Client: The target is a SPOR domain-containing protein from Xanthomonadaceae, possibly just one domain of it, and the binder is an 87-residue minibinder.

Target: MAAAPKTSPTVPTPAPVPERCASLGPYPARADADAALARIRGQATRSSVREDKDAGVSTFRVMLPNVGDRAAAQALVKRIAAAGIGDYYVIAQGEDNSVALGQYQSRERAERRQASLVSAGFPAQLLPSGTGQSRWWIDVRSASAPTALQGAAGATRQRSLDCSALR

Starting design: QWRRVEFDRGGDRYVFEYRRARLDDDDDDDTFLVNLRAEPAGDVLEAFKISRENLRFALEDFRRQAVRATGTADTFDVDELLAIMLR

Backbone model:
């Protein structure tokens, strides 16, 4: 005669179960993050895999792509120089030339440069540049401790996450 | 004063002519005026004003273009050229 244990041992806790949200990673490839998520999925009430495209980026390029042939690119450079703007050179590619307008190790500096160029009438684009690949993260909501999830997922780091980001 | 550094690209000789832009305006001395031309006495192929921070990236792009155009890596070394220009 054995008492059938039921779910009652967890029932006496009527207080709301505080869930915490965390990011686990980084993983070098999406497949690695997917496998790690599968390992912890039973412990998460919400989860998603997120790509950090900037993790593999070493610099940020500001440029005007595809401005036309060489004559068009040179004419554009003359307008840029006449506006008192430095930090430019033509990237020649046959009939599809571009004008490079700066390359920075900081996204914030590149954004500032881009905004300045746009304000001056030059609709420059900001493009990540580098040889690295994206890194991947698992964002989870769970009543389980983030450190336990980190261990089960094999993640080298964990970071606090606002749970509103996981709706 | 303008300085010169010459290099080969695909059997043709080229020169970067450069000086610091500080002499012409109030910008700091980390900005350069640069011309690229073919030797001897060729037309200026490119002329640009560039910060020290961006000079390496420009030279890397020019080197990539040279390798693509000639099919050989027998052209200038970016680190070596940059060290010369920054003296």
């Amino acid at each position: 005669m054995a008492a059938a244990p039921k779910t009652s041992p967890t029932v006496p806790t009527p207080a709301p179960v505080p869930e915490r949200c965390a990011s686990l990673g980084p993983y070098p490839a999406r497949a690695d993050a997917d496998a790690a998520l599968a390992r912890i999925r039973g412990q998460a009430t919400r989860s998603s895999v997120r790509e950090d495209k900037d993790a593999g980026v070493s610099t940020f390029r500001v440029m005007l792509p595809n401005v036309g042939d060489r004559a068009a690119a040179q004419a554009l450079v003359k307008r840029i120089a006449a506006a008192g703007i430095g930090d430019y050179y033509v990237i020649a590619q046959g009939e599809d030339n571009s004008v490079a307008l700066g390359q920075y190790q900081s996204r914030e500096r590149a954004e500032r440069r881009q905004a300045s160029l746009v304000s001056a009438g030059f609709p420059a684009q900001l493009l990540p540049s580098g040889t690295g690949q994206s890194r991947w993260w698992i964002d989870v909501r769970s009543a389980s401790a983030p450190t336990a999830l980190q261990g089960a997922a094999g993640a080298t780091r964990q970071r606090s996450l606002d749970c509103s980001a996981l709706r | 004063q303008w300085r010169r550094v010459e290099f080969d690209r695909g059997g043709d000789r080229y020169v970067f002519e450069y000086r610091r832009a500080r002499l012409d305006d109030d910008d700091d001395d980390d900005t350069f005026l640069v011309n690229l031309r073919a030797e001897p006495a060729g037309d200026v192929l490119e002329a640009f004003k560039i910060s020290r921070e961006n000079l390496r990236f420009a030279l890397e792009d020019f080197r990539r273009q040279a390798v693509r155009a000639t099919g050989t890596a027998d052209t200038f070394d970016v680190d070596e050229l940059l060290a010369i220009m920054l003296r």

How does the binder sit?

Consultant: Structures and effects here are all computed, reflecting a model's assessment of the interface rather than any measurement. The binder's fourth strand runs alongside target D87 to Y89, with backbone hydrogen bonds from binder K49. Its first helix lies across target T59, Y89 and Q103. Binder F48, I50, A58 and F62 gather around target Y89, while binder E46, E53 and D61 form salt bridges with target R70, R109 and R61, respectively.

Client: What happens with A to S at position 47, F to L at 48 and D to E at 61?

Consultant: Predicted binding is reduced. On the strand, S47 makes no lasting contact, and L48 only grazes target Y88 and Y89, where phenylalanine nestled. On the helix, the longer E61 reaches the backbone of target A92 but gives up the salt bridge to target R61 and the hydrogen bond to Y89. Any of these swaps could be responsible.

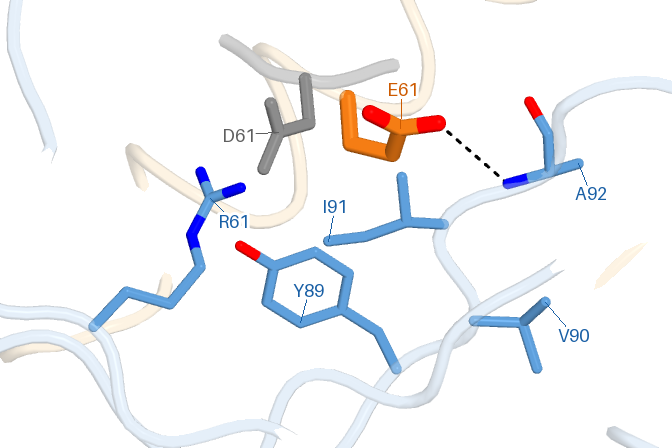
D to E at position 61 beside target R61, Y89 and A92, with the old side chain gray, the new one orange and target residues blue. Throughout, dashed lines are the polar contacts of just the one model drawn; a bond that most other predictions lack is treated as absent in the text.

Client: And E to I at position 46, F to I at 48 and I to Y at 50?

Consultant: That design is predicted to be very harmful. No reliable pose emerges, so the new contacts are unknown. These strand swaps remove the charge that paired with target R70 and reshape the surface against target Y88 and Y89.

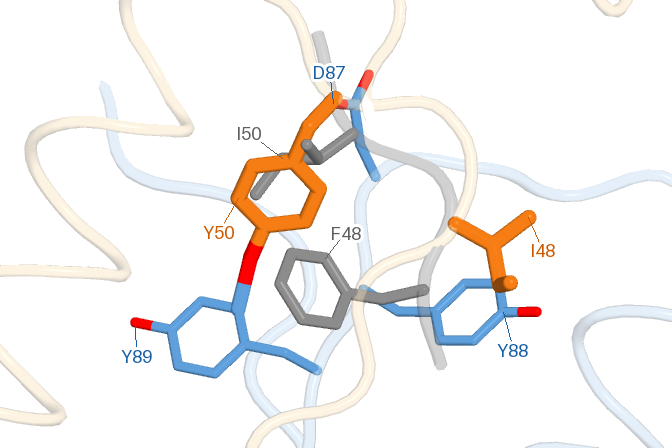
I to Y at position 50 and F to I at 48, with target D87, Y88 and Y89.

Client: What about E to R at position 80?

Consultant: Predicted binding is improved, and this becomes the working design. Neither residue at this second-helix position holds a contact with the target. Binder D61 newly touches target I91, but the contacts don't really explain the gain.

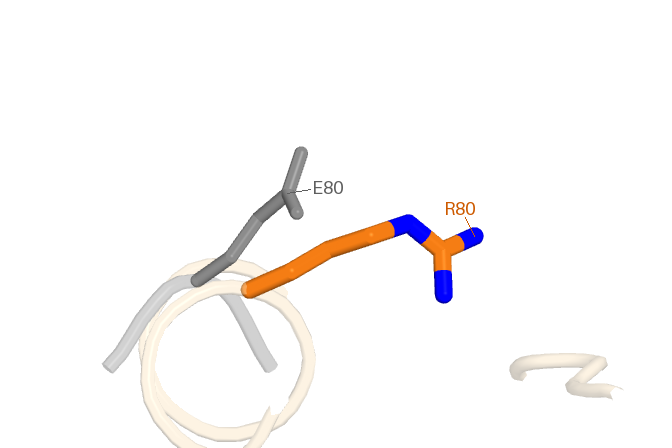
E to R at position 80, with no target residue near enough to draw.

Client: How about L to H at position 45, E to H at 46 and E to I at 53?

Consultant: Predicted binding is sharply reduced. On the strand, the backbone hydrogen bond from position 45 and the salt bridge from 46, both to target R70, disappear, and the histidines merely brush the target. On the helix, uncharged I53 cannot pair with target R109. The lost charge pairs are a plausible cause.

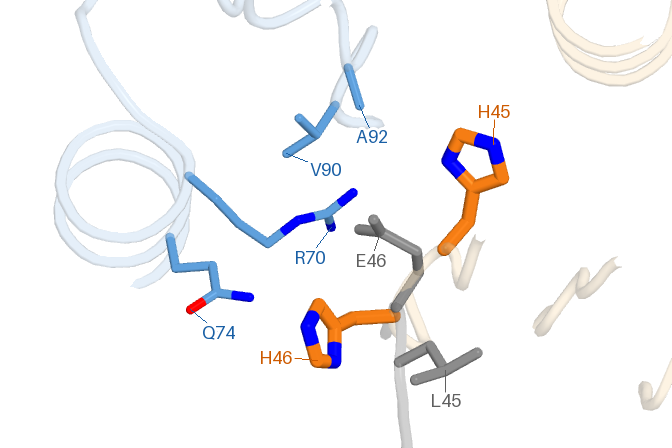
E to H at position 46 and L to H at 45, with target R70, Q74, V90 and A92.

Client: And E to T at position 46 alone?

Consultant: By itself it is predicted to be very harmful. Threonine is short and neutral, and the salt bridge to target R70 goes. Binder L45 also loses its backbone bond to that arginine, and binder K49 leaves target G86. The glutamate appears to anchor this stretch of strand.

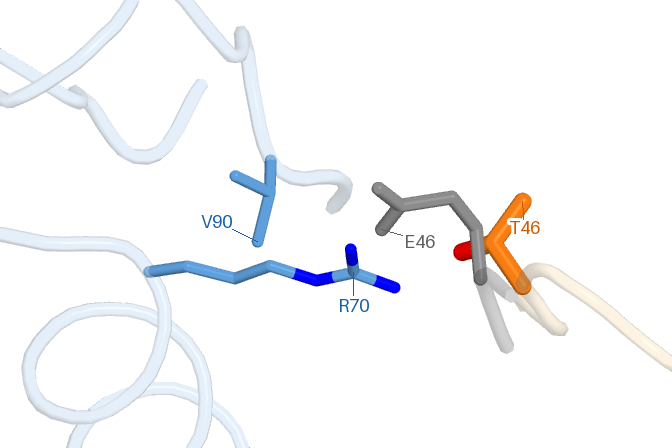
E to T at position 46, with target R70 and V90.

Client: What comes of D to S at position 43, F to H at 48 and F to Y at 57?

Consultant: Together they are predicted to be helpful, and all three enter the working design. On the strand, position 43 still has no steady contact. H48 stays against target Y88, leaves Y89, and makes backbone hydrogen bonds with D87 and Y88, while binder K49 loses its own to Y88. Binder L45 trades its bond to target R70 for contact with Y89. On the helix, Y57 still rests on target T59 and Q103, though a backbone bond to Y89 is gone. The strand seems to settle differently, but this design cannot divide the credit.

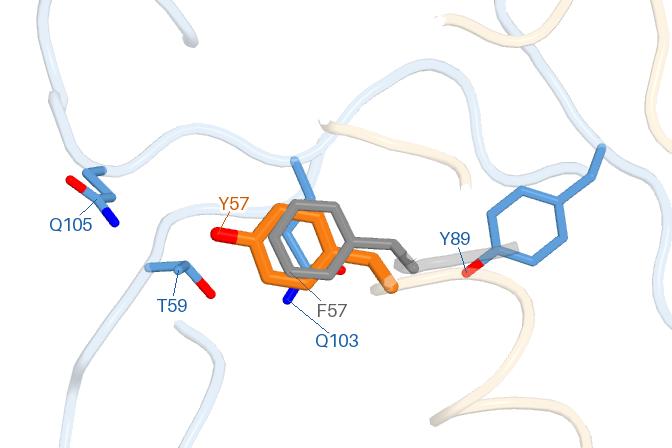
F to Y at position 57, with target T59, Y89, Q103 and Q105.

Client: What about A to H at position 47, K to R at 49 and A to P at 58?

Consultant: Predicted binding is greatly reduced. H47 loses alanine's contact with target Y89. R49 adds a backbone bond to target Y88, but binder H48 loses its pairing with D87 and Y88. P58 still touches target Y89, though proline lacks the amide hydrogen a helix relies on. Both strand and helix may be disturbed.

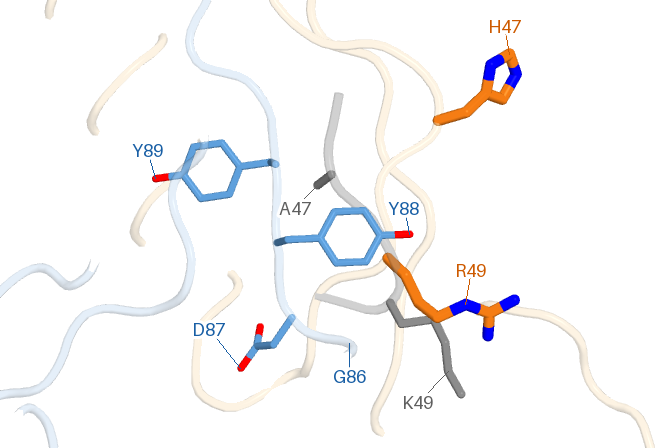
K to R at position 49 and A to H at 47, with target G86 through Y89.

Client: And I to M at position 50?

Consultant: It is predicted to be harmless, with no clear gain, so isoleucine stays. Methionine keeps this strand position against target Y89 and also reaches D87. One flexible, nonpolar chain apparently serves about as well as the branched one.

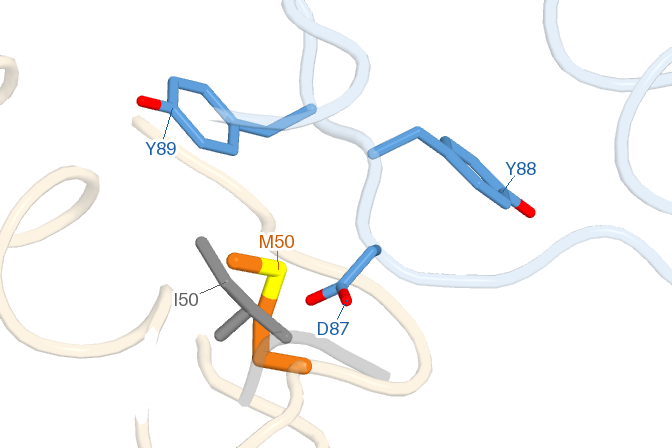
I to M at position 50, with target D87, Y88 and Y89.

Client: How do L to F at position 45, D to N at 61 and F to Y at 62 fare?

Consultant: They are predicted to be very harmful. Strand residues 45 and 50 come away from target Y89, which Y62 on the helix only skims. Neutral N61 bonds to the backbone of target V90 but loses the links to target R61 and Y89. That hints at a need for aspartate, without isolating it.

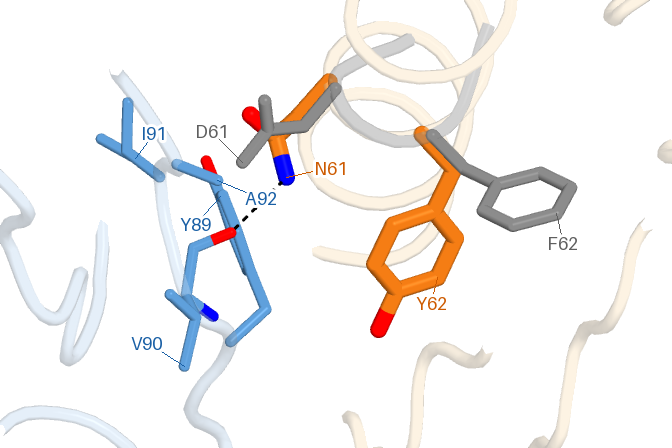
D to N at position 61 and F to Y at 62, with target Y89 through A92 and the old binder overlaid on the new pose.

Client: What about Q to M at position 65?

Consultant: Predicted binding is reduced. Glutamine on this helix lightly touched target I91 to Q93, and methionine settles against A92. However, binder H48 loses its backbone bonds to target D87 and Y88, so the local fit may come at the expense of strand pairing.

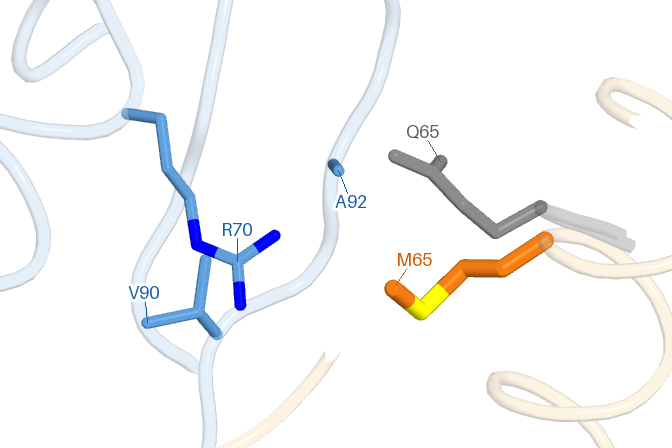
Q to M at position 65, with target R70, V90 and A92 and the old binder overlaid on the new pose.

Client: And L to G at position 45, E to I at 46 and I to F at 50?

Consultant: This design is predicted to be very harmful. Glycine leaves no side chain to meet target Y89, and I46 loses glutamate's backbone bond to target V90. F50 still touches target Y89, but binder H48 again comes unpaired. The strand probably loosens, with the blame unassigned.

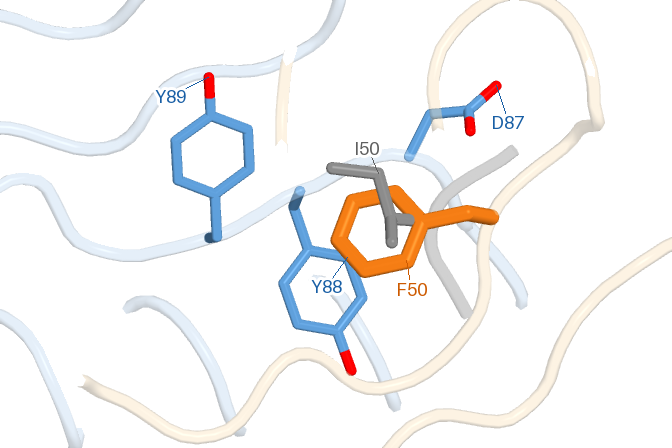
I to F at position 50, with target D87, Y88 and Y89.

Client: What does A to Y at position 58 do?

Consultant: Predicted binding is strongly reduced. Both residues meet target Y89 from the helix, but with tyrosine, binder H48 loses its backbone bonds to target D87 and Y88. The large ring likely crowds a space suited to a methyl group.

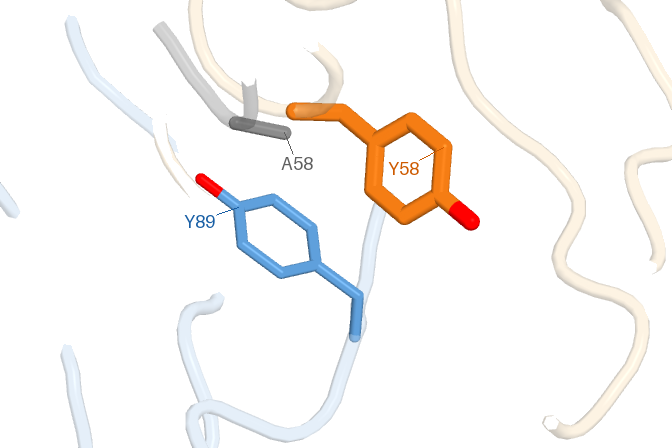
A to Y at position 58, with target Y89.

Client: And Y to F at position 57?

Consultant: Predicted binding is reduced. Either ring lies against target T59 and Q103, so the contacts don't show why. The hydroxyl may suit these polar neighbours, and the result suggests tyrosine contributed to the earlier three-swap gain.

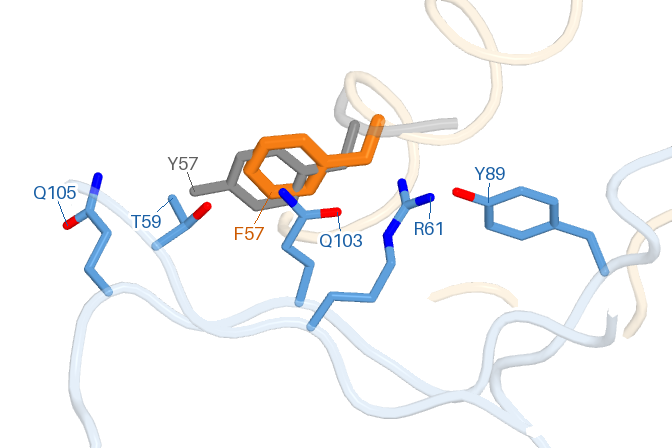
Y to F at position 57, with target T59, R61, Y89, Q103 and Q105.

Client: What about N to Q at position 54?

Consultant: The swap is predicted to be helpful and joins the working design. The longer amide on the helix gives up a hydrogen bond to target D87, still touches it, keeps the bond to the Q103 backbone and reaches G102. Binder I50 eases off target Y89, while binder G42 and Q65 gain hydrogen bonds to the backbones of target G94 and A92, respectively. The extra length may let the far end of the interface close.

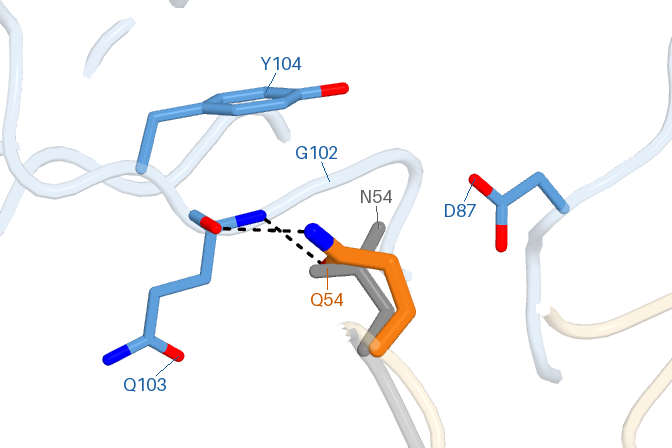
N to Q at position 54, with target D87, G102, Q103 and Y104.

Client: How about S to L at position 43, L to V at 45 and Y to K at 57?

Consultant: Predicted binding is greatly reduced. Leucine cannot make the hydrogen bond that serine now forms with target Q93. V45 keeps target Y89 and adds I91, but K57 retains only Q103, leaving T59. Binder H48 also loses target V77 and its backbone pairing. Several losses coincide, so none stands out as the cause.

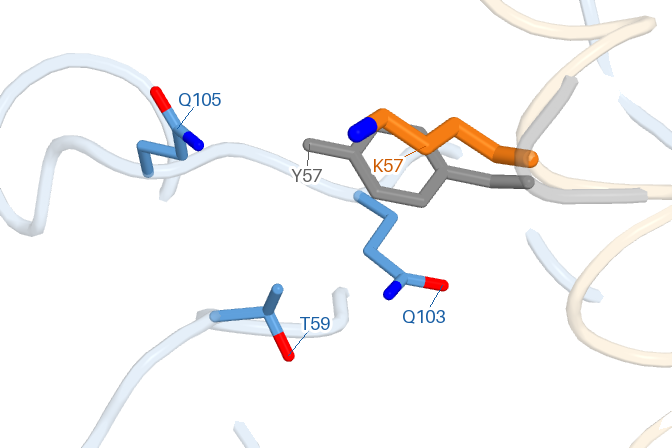
Y to K at position 57, with target T59, Q103 and Q105.

Client: And I to R at position 50?

Consultant: It is predicted to be very harmful, and the model finds no convincing pose. Isoleucine only lightly touched target D87 and Y89, so lost contact explains little. A long, charged chain may fit poorly here or unsettle the binder's own fold.

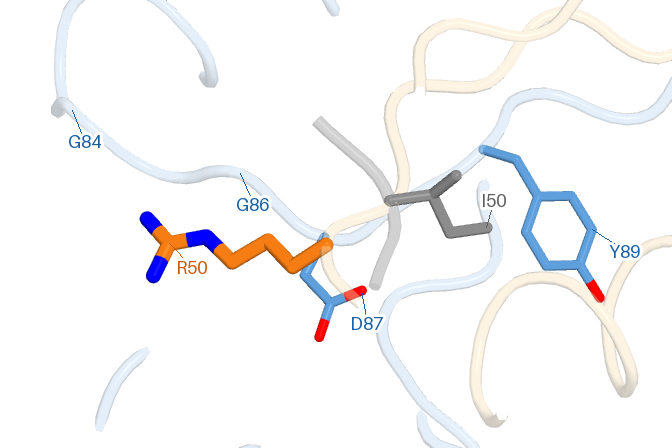
I to R at position 50, with target G84, G86, D87 and Y89 and the variant overlaid on the earlier pose.

Client: What about A to N at position 47?

Consultant: Predicted binding is sharply reduced. Alanine just grazed target Y88 and Y89, and asparagine grazes only Y88. The pose shifts, and binder residues 41 to 43 lose their hydrogen bonds to target Q93 and G94. A larger, polar side chain seems to disturb how the strand lies.

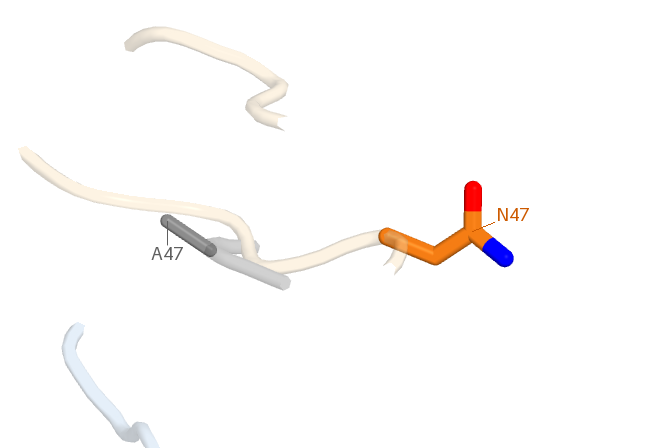
A to N at position 47, with the old binder overlaid on the new pose and no target residue near enough to draw.

Client: Which design comes out best overall?

Consultant: The working design, carrying D to S at position 43, F to H at 48, N to Q at 54, F to Y at 57 and E to R at 80. Its predicted binding is greatly improved over the start, and its interface is modelled with confidence.

Final design: QWRRVEFDRGGDRYVFEYRRARLDDDDDDDTFLVNLRAEPAGSVLEAHKISREQLRYALEDFRRQAVRATGTADTFDVDRLLAIMLR

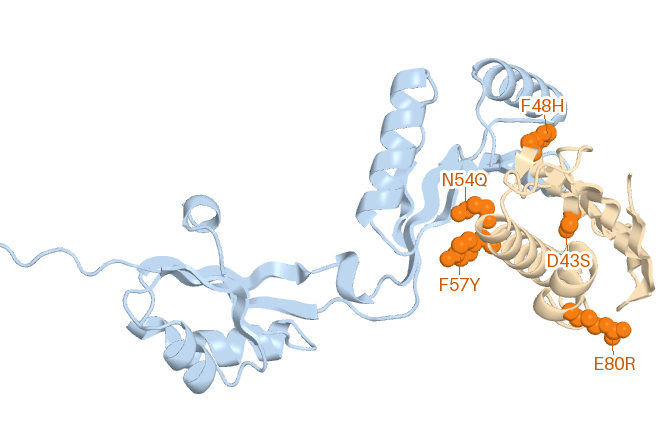
The final complex, with the target pale blue, the binder pale orange and side chains that differ from the start as orange spheres.

Client: So what does this target want from a binder?

Consultant: The predictions favor a strand that pairs backbone to backbone along target D87 to G94, with a helix alongside covering target Y89. On the binder's strand, they favor glutamate at 46 for target R70, alanine at 47, and nonpolar isoleucine or methionine at 50. Serine at 43 for target Q93, leucine at 45 for Y89, and histidine at 48 for V77 and Y88 also fit, though none is varied alone.

On the helix, they favor glutamine at 54 toward target G102 and Q103, tyrosine at 57 over T59 and Q103, a small residue at 58 against Y89, and glutamine at 65 near A92. Acids at binder 53 and 61 complement target R109 and R61, on evidence from combined swaps only. Arginine at binder 80 is favored for unclear reasons.

The predictions argue against removing the acid at 46, enlarging 47 or 58, and placing arginine at 50. They also caution against swaps that add a local contact while undoing the backbone pairing of binder H48 with target D87 and Y88.